The starting design is a 71-residue minibinder against carbon monoxide dehydrogenase from Alphaproteobacteria.

Target sequence: MKFVGHYRITAPRLAVWEALNDTEVLKACIPGCDRIEWVDSENLEASITVNLGIMKPTFKGDLALSNVEPARAYTLSGGGRGGLLGLARGAADIELQDWGLANEACILTFEAHGEVSGSIEKLGSKLVGKSAQGVIDRFFDRFAAQIDAQAIPVDTEDTAEPEHN

Starting binder: NNNGYPFGLPHMAVKAVYQLGAAYKELKKSDYSEEEKAEVERNIREVLAEEYPDTLRDLGFDSVEDYLDSL

Predicted complex (target, then binder):
Amino acid sequence: MKFVGHYRITAPRLAVWEALNDTEVLKACIPGCDRIEWVDSENLEASITVNLGIMKPTFKGDLALSNVEPARAYTLSGGGRGGLLGLARGAADIELQDWGLANEACILTFEAHGEVSGSIEKLGSKLVGKSAQGVIDRFFDRFAAQIDAQAIPVDTEDTAEPEHN
Amino acid sequence: NNNGYPFGLPHMAVKAVYQLGAAYKELKKSDYSEEEKAEVERNIREVLAEEYPDTLRDLGFDSVEDYLDSL
Repeated sequence: MKFVGHYRITAPRLAVWEALNDTEVLKACIPGCDRIEWVDSENLEASITVNLGIMKPTFKGDLALSNVEPARAYTLSGGGRGGLLGLARGAADIELQDWGLANEACILTFEAHGEVSGSIEKLGSKLVGKSAQGVIDRFFDRFAAQIDAQAIPVDTEDTAEPEHN
Repeated sequence: NNNGYPFGLPHMAVKAVYQLGAAYKELKKSDYSEEEKAEVERNIREVLAEEYPDTLRDLGFDSVEDYLDSL
């Protein structure tokens, strides 16, 4: 199974790359997130702690980077335990390409690969397809806002395969 | 190395909403006092409304009560 998104981000490629590696920027993109840290050069740990009064549950996520090409691409992978989205495992490839005559913007290509559990029936249709796209779109809206930019979703037809810069 | 599709980090908010729903369901079956249940239930509603309104909308729910009623 594969899902692909393209965003024109109105910031230079290097600025976008630096923001993708800035844990404070990433933290601001995740509702309720109170911690994201590099636990070593290739691994992130993120958490959300919720105060319910007599109980304060913590939800954690682990992410690994691989295939890193500085300022251009990486693969982000991680585990979802009993995931609500129905994926048993997955990874996302992120690529950045300059856009515009002065490289004032860039195209961020997001491509997710994963195996979907054959049984998603317990979750119904609300978590399949369109719901996943909306969650990703909102993440990148917040991301771009952190660096005073916009993330404009683009269709493959609108982006024209090669960037002329 | 499995993380919720499609991009781990966005999935954390969805996971939080799911776990709050699970906590809501388990609270109803618990041995906590009615006063403790009311406090936790109120706090669940507040967190969903204040931190996760956009996540709930992205998941297709019109409101916190729409979500909790679906459980």

Every structure and outcome here is a computational prediction, not a measurement.

In the binder's N-terminal loop, L9 rests against target L26, I30, L63 and F139. Helix 1 sets M12 on the strands around target I48. Helix 2 runs from target I54 and L52 to target R138, which forms salt bridges with binder D54 and D58. Below, residues are the binder's unless labelled as the target's.

## Round 1

N43->D/F61->L changes an asparagine that touches target L52 and hydrogen-bonds to its backbone, and a phenylalanine with no steady contact. The variant ranks worse and has no reliable pose. Losing the amide's hydrogen-bond donor may matter, but neither substitution is tested alone.

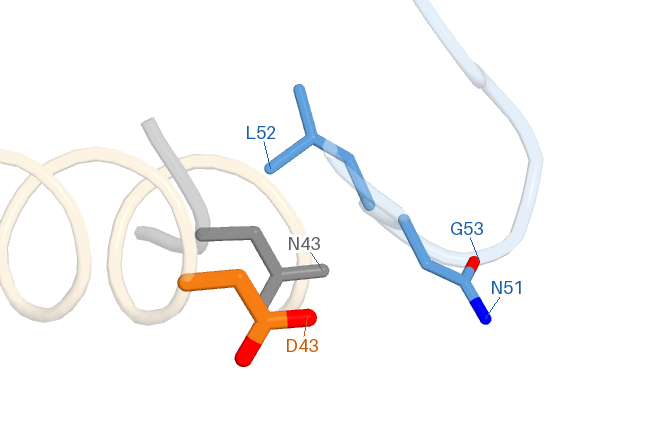
N43->D beside target N51, L52 and G53, with the old side chain gray, the new one orange and target residues blue. Each close-up shows one of several predicted models, with close polar atoms joined by dashes; the discussion ignores those that don't recur across predictions.

## Round 2

A16->P replaces a helix 1 alanine lying against target F59. The modelled interaction gets weaker. The binder cannot be placed with confidence, perhaps because proline distorts the helix here.

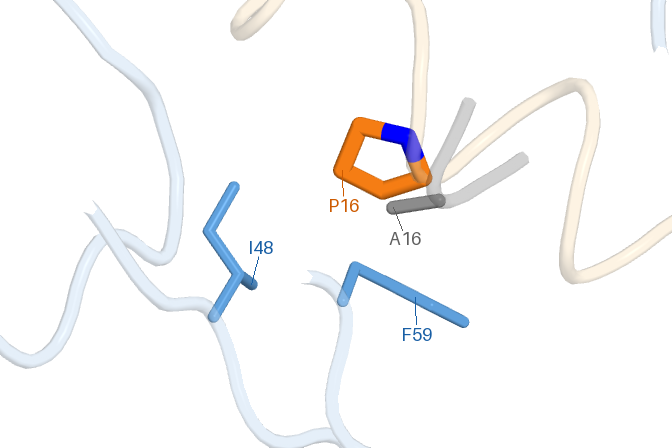
A16->P near target I48 and F59.

## Round 3

P6->T/Y32->F alters two loop residues: P6 grazes target F3 and A112, and Y32 lies on target I54 and M55. The ranking is about level, so neither is kept. In a shifted pose, T6 brushes target G78–G80 and A88–A91, while F32 keeps tyrosine's partners, probably through the shared ring.

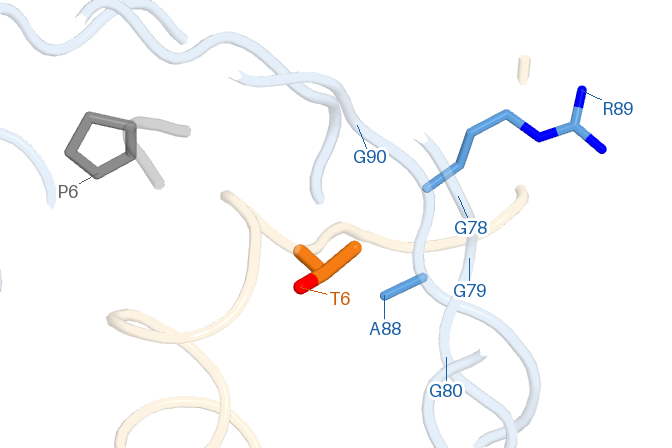
P6->T near target G78–G80 and A88–G90, with the old binder overlaid on the new pose.

## Round 4

N43->M/Y52->I replaces helix 2 residues that hydrogen-bond to the backbone of target L52 and P31, respectively. The pair ranks far worse, and no dependable pose emerges. Neither new side chain can donate a hydrogen bond, a plausible cause, though their effects cannot be separated.

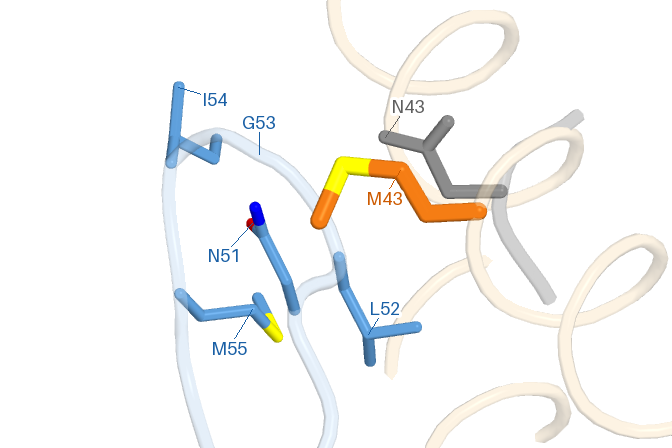
N43->M near target N51–M55, with the variant overlaid on the earlier pose.

## Round 5

N2->R/N3->Q changes the tail, where N2 skims target G78, G79 and R89 and N3 has no steady partner. The ranking hardly moves, and the starting sequence remains the working design. The pose shifts, but neither new residue holds a contact, suggesting these positions contribute little.

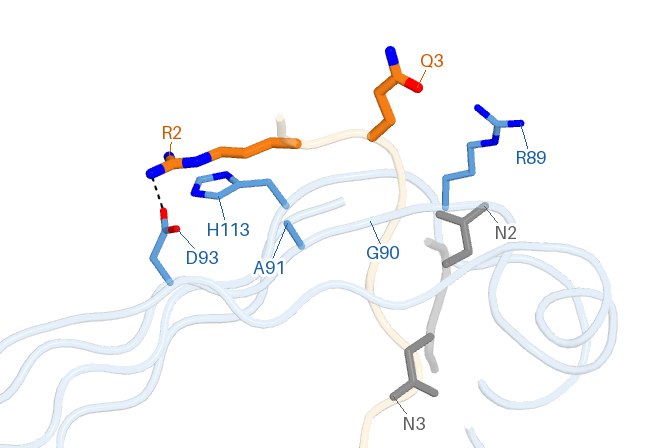
N2->R/N3->Q with target R89, D93 and H113, the old binder overlaid on the new pose.

## Round 6

L20->I reshapes a helix 1 residue touching target L52. The modelled interaction gets stronger, and I20 enters the working design. It now meets target V50, and the pose shifts so that P10 and H11 reach target I136 and H11 also meets target V135, while V40 leaves target M55. Branching nearer the backbone may let the helix seat better.

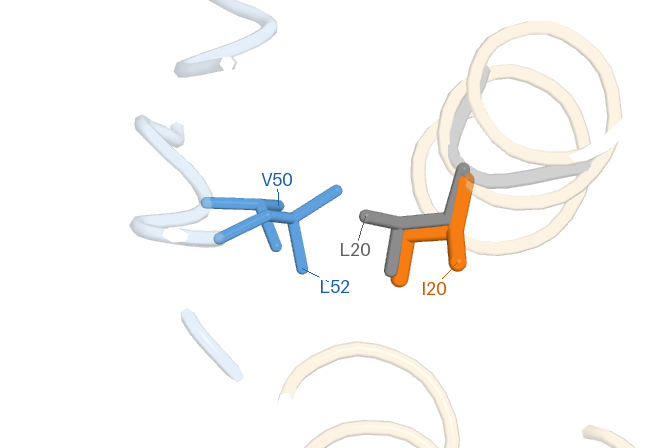
L20->I beside target V50 and L52.

## Round 7

N1->R/D58->L changes the free terminus and an aspartate that pairs with target R138, touches target G134 and V135, and makes a backbone hydrogen bond to target S131. The result ranks about the same and is set aside. The binder shifts, with L58 against target V128 and S131 and R1 grazing target R89. New packing may offset the lost salt bridge.

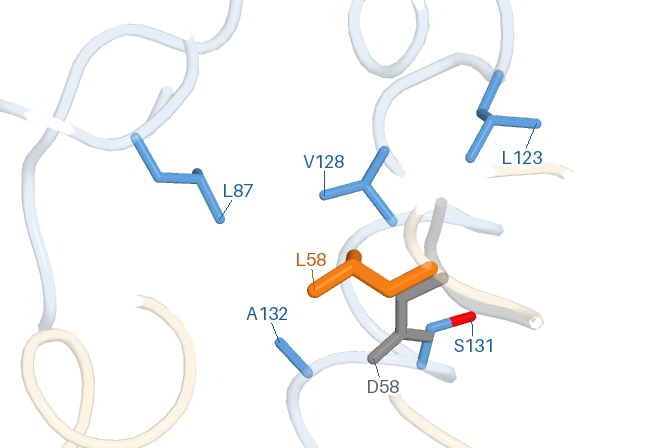
D58->L near target V128 and S131, with the old binder overlaid on the new pose.

## Round 8

In A22->G/A23->V, the first alanine rests on target L84 and the second skims target L52, M55 and L84. The modelled interaction is essentially unchanged, as is the working design. V23 reaches target L52, while G22 loses its contact and L27 leaves target M55, so gains and losses may cancel.

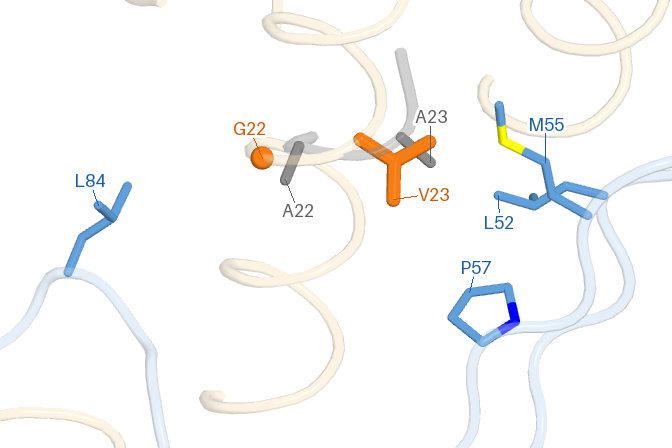
A22->G/A23->V near target L52, M55 and L84.

## Round 9

P6->T/K15->P replaces a proline now lying on target A88 and G114, and a lysine against target F59 and L85. The variant ranks far better and becomes the working design. T6 meets target M1 and G114, P15 retains target F59, and a shift in pose brings Y5 onto target L85, A88 and I120. Proline early in helix 1 may help position the preceding loop. However, round 3 tried T6 in a different setting, so neither substitution earns sole credit.

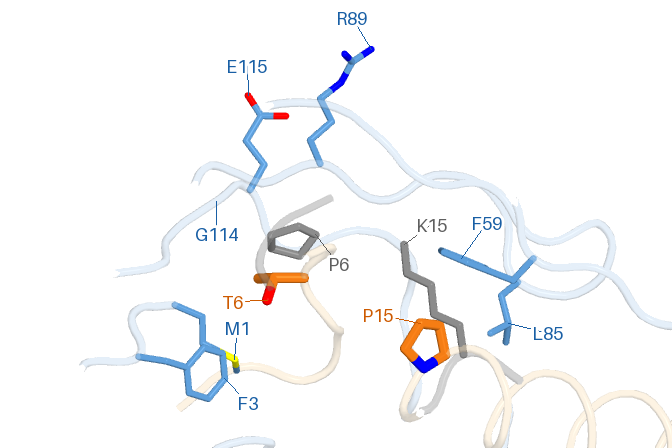
P6->T/K15->P with target M1, F59, L85 and G114.

## Round 10

A23->G/E51->D shortens an alanine now touching target M55 and a glutamate grazing target P31 and G32. The modelled interaction gets much weaker. Both new residues make only glancing contact, and Y5 and Y18 lose target L85. Glycine may cost packing and helix stability, though aspartate also suits helices poorly.

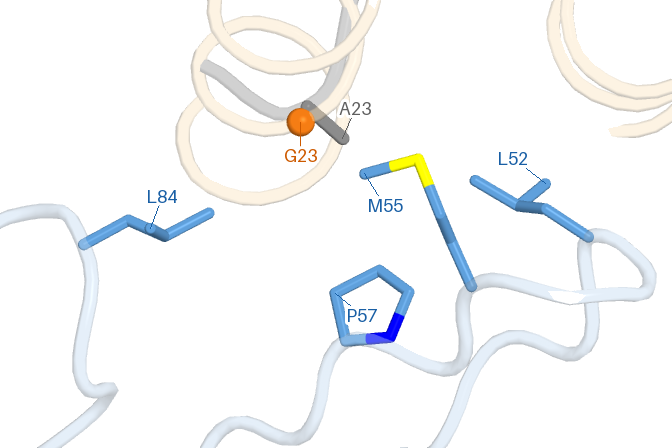
A23->G near target M55 and L84.

## Round 11

L9->R/A22->G changes a leucine nestled among target I30, L63 and L76, and the alanine on target L84. It ranks far worse, with no trustworthy pose. Charge in a hydrophobic pocket is the likelier cause, since G22 was tolerated in round 8, albeit beside V23.

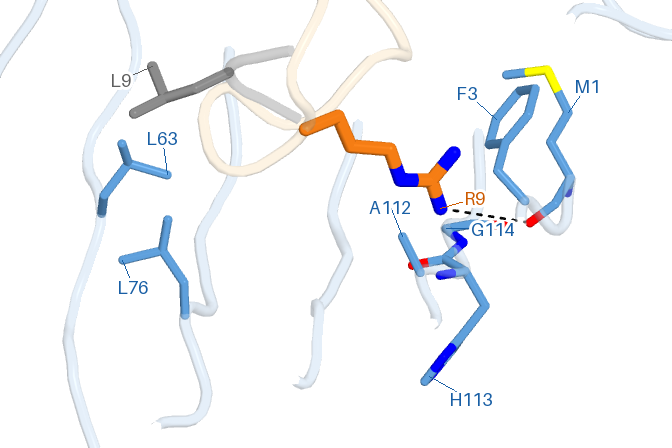
L9->R with target F3, L63 and L76.

## Round 12

Y32->F, now alone, removes the hydroxyl from the ring on target I54 and M55. The design ranks worse. F32 keeps both partners, but Y5 loses target L85 and I120, and T6 loses target M1. Local contacts explain neither the decline nor the contrast with round 3.

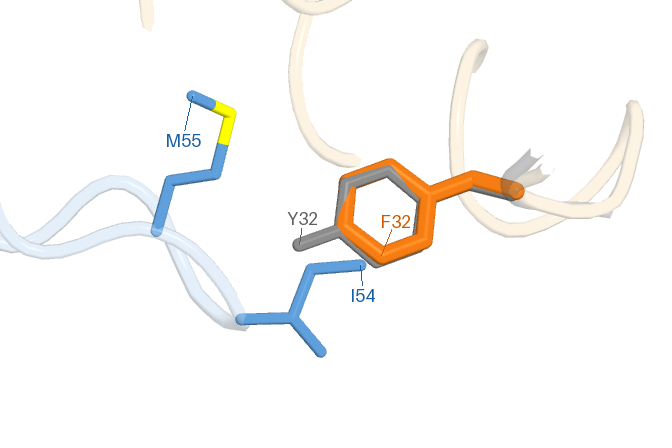
Y32->F beside target I54 and M55.

## Round 13

D58->Q neutralizes the aspartate that sits on target G134 and V135 and pairs with target R138. A much weaker modelled interaction results. Q58 touches target L127 and V135 without the salt bridge, and Y5 and T6 lose contacts as the pose shifts. The charge probably helps hold this pose, although an earlier design tolerated leucine, perhaps through alternative packing.

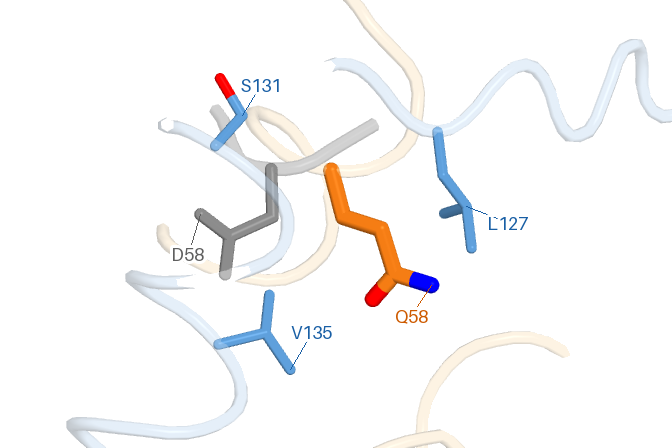
D58->Q near target L127, S131 and V135, with the old binder overlaid on the new pose.

## Round 14

Y5->E swaps out a ring touching target F59, L85, A88 and I120. This ranks worse. E5 only skims target G80, R81 and A88–G90, and F7 loses target G61 and L63. A carboxylate seems a poor match for the nonpolar patch that tyrosine covers.

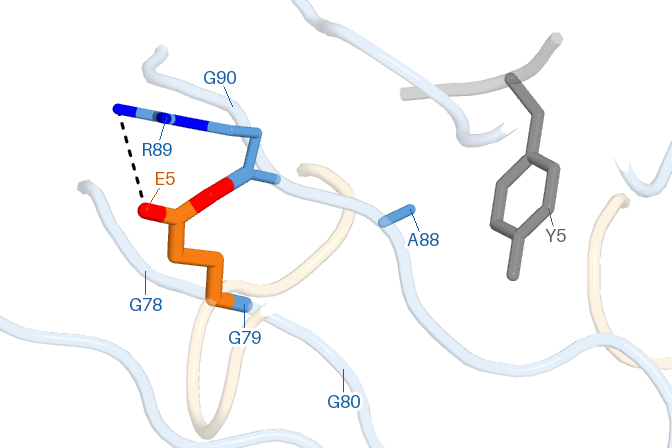
Y5->E near target G78–G80 and A88–G90, with the old binder overlaid on the new pose.

## Round 15

L9->Y/L59->V alters the leucine among target I30, L63 and L76, and another on target V135. The modelled interaction weakens sharply. Y9 reaches target L26, I36 and F139 but leaves target I30, V59 makes only faint contact, and T6 loses its partners. The larger ring may displace the loop, valine may be too short, or both.

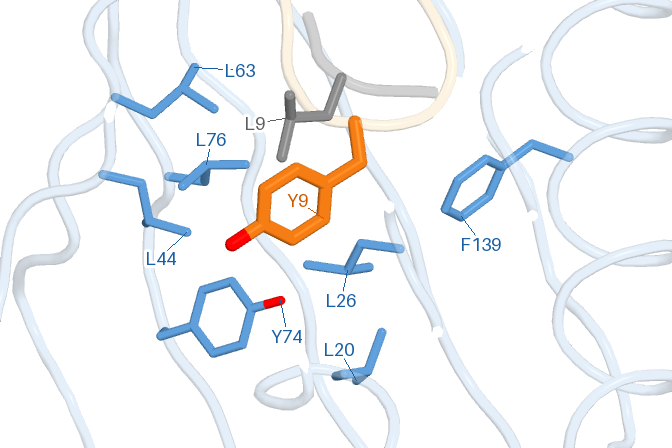
L9->Y among target L26, L63, L76 and F139.

## Round 16

L59->Q makes the residue on target V135 polar. The variant ranks far worse. Q59 hydrogen-bonds to target S131 instead, and Y5 and T6 again lose contacts. The new bond apparently cannot replace leucine's hydrophobic fit.

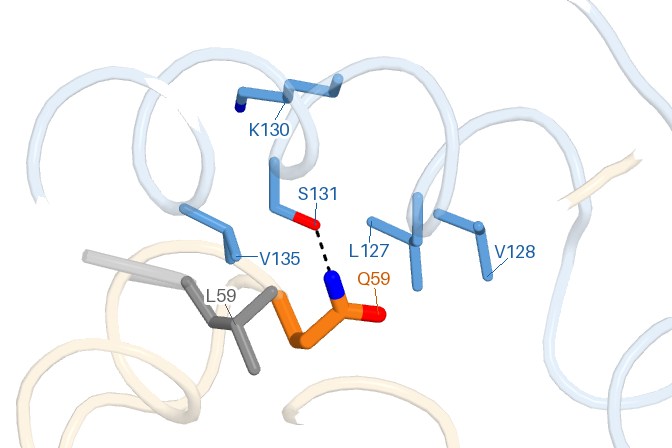
L59->Q near target S131 and V135.

## Round 17

L27->Y/E51->V replaces a leucine on target M55 and the glutamate grazing target P31 and G32. The modelled interaction gets stronger, and both are kept. V51 settles against target P31, while Y27 only brushes target M55. Elsewhere, Y5 gains target S117, and Q19 gains a hydrogen bond to the backbone of target G83 while losing one to target L85. Nonpolar contact with the target proline may explain the improvement, but neither substitution is isolated.

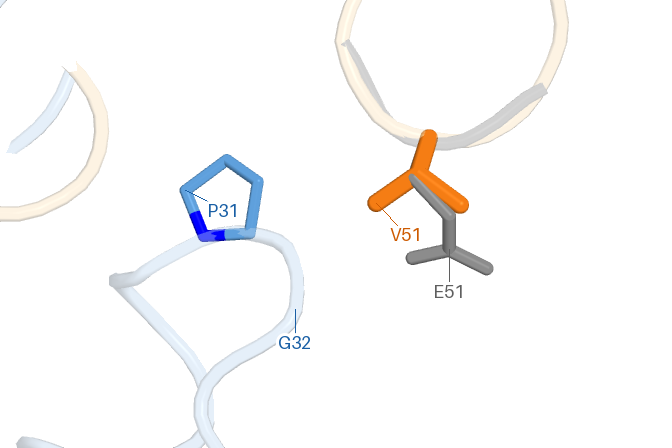
E51->V beside target P31 and G32.

## The resulting design

The best design overall carries P6->T/K15->P/L20->I/L27->Y/E51->V. It ranks far better than the start and has a confidently predicted interface.

Final binder: NNNGYTFGLPHMAVPAVYQIGAAYKEYKKSDYSEEEKAEVERNIREVLAEVYPDTLRDLGFDSVEDYLDSL

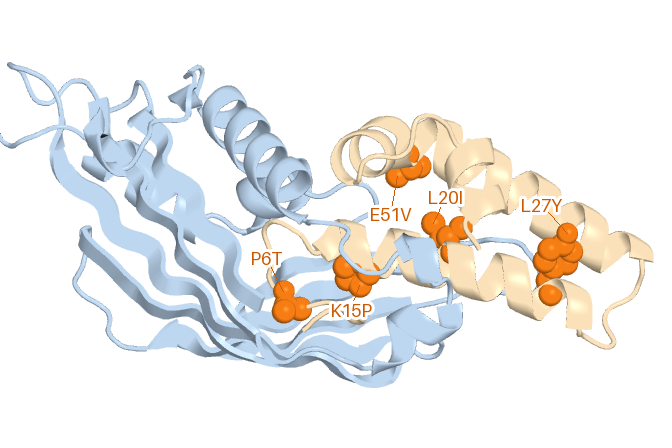
The final complex, with the target pale blue, the binder pale orange and side chains that differ from the start as orange spheres.

The predictions favor a broad hydrophobic interface with a few polar anchors. In the binder's N-terminal loop, they favor an aromatic residue at position 5, against target F59 and L85, and leucine at position 9, among target I30, L63 and L76. F7, P10 and M12 also sit closely against the target, though they were never varied. Along the helices, the preferred residues are isoleucine at 20 by target V50 and leucine at 59 by target V135. T6 with P15, and Y27 with V51, are supported only as pairs.

Among polar groups, the predictions favor aspartate at 58 opposite target R138 and tyrosine over phenylalanine at 32. Less directly, they support keeping N43 and Y52 hydrogen-bonded to the target backbone. They disfavor glutamate at 5, proline at 16 and glutamine at 58 or 59. On the evidence of paired substitutions, they also argue against arginine or tyrosine at 9, and against glycine at 23 combined with aspartate at 51.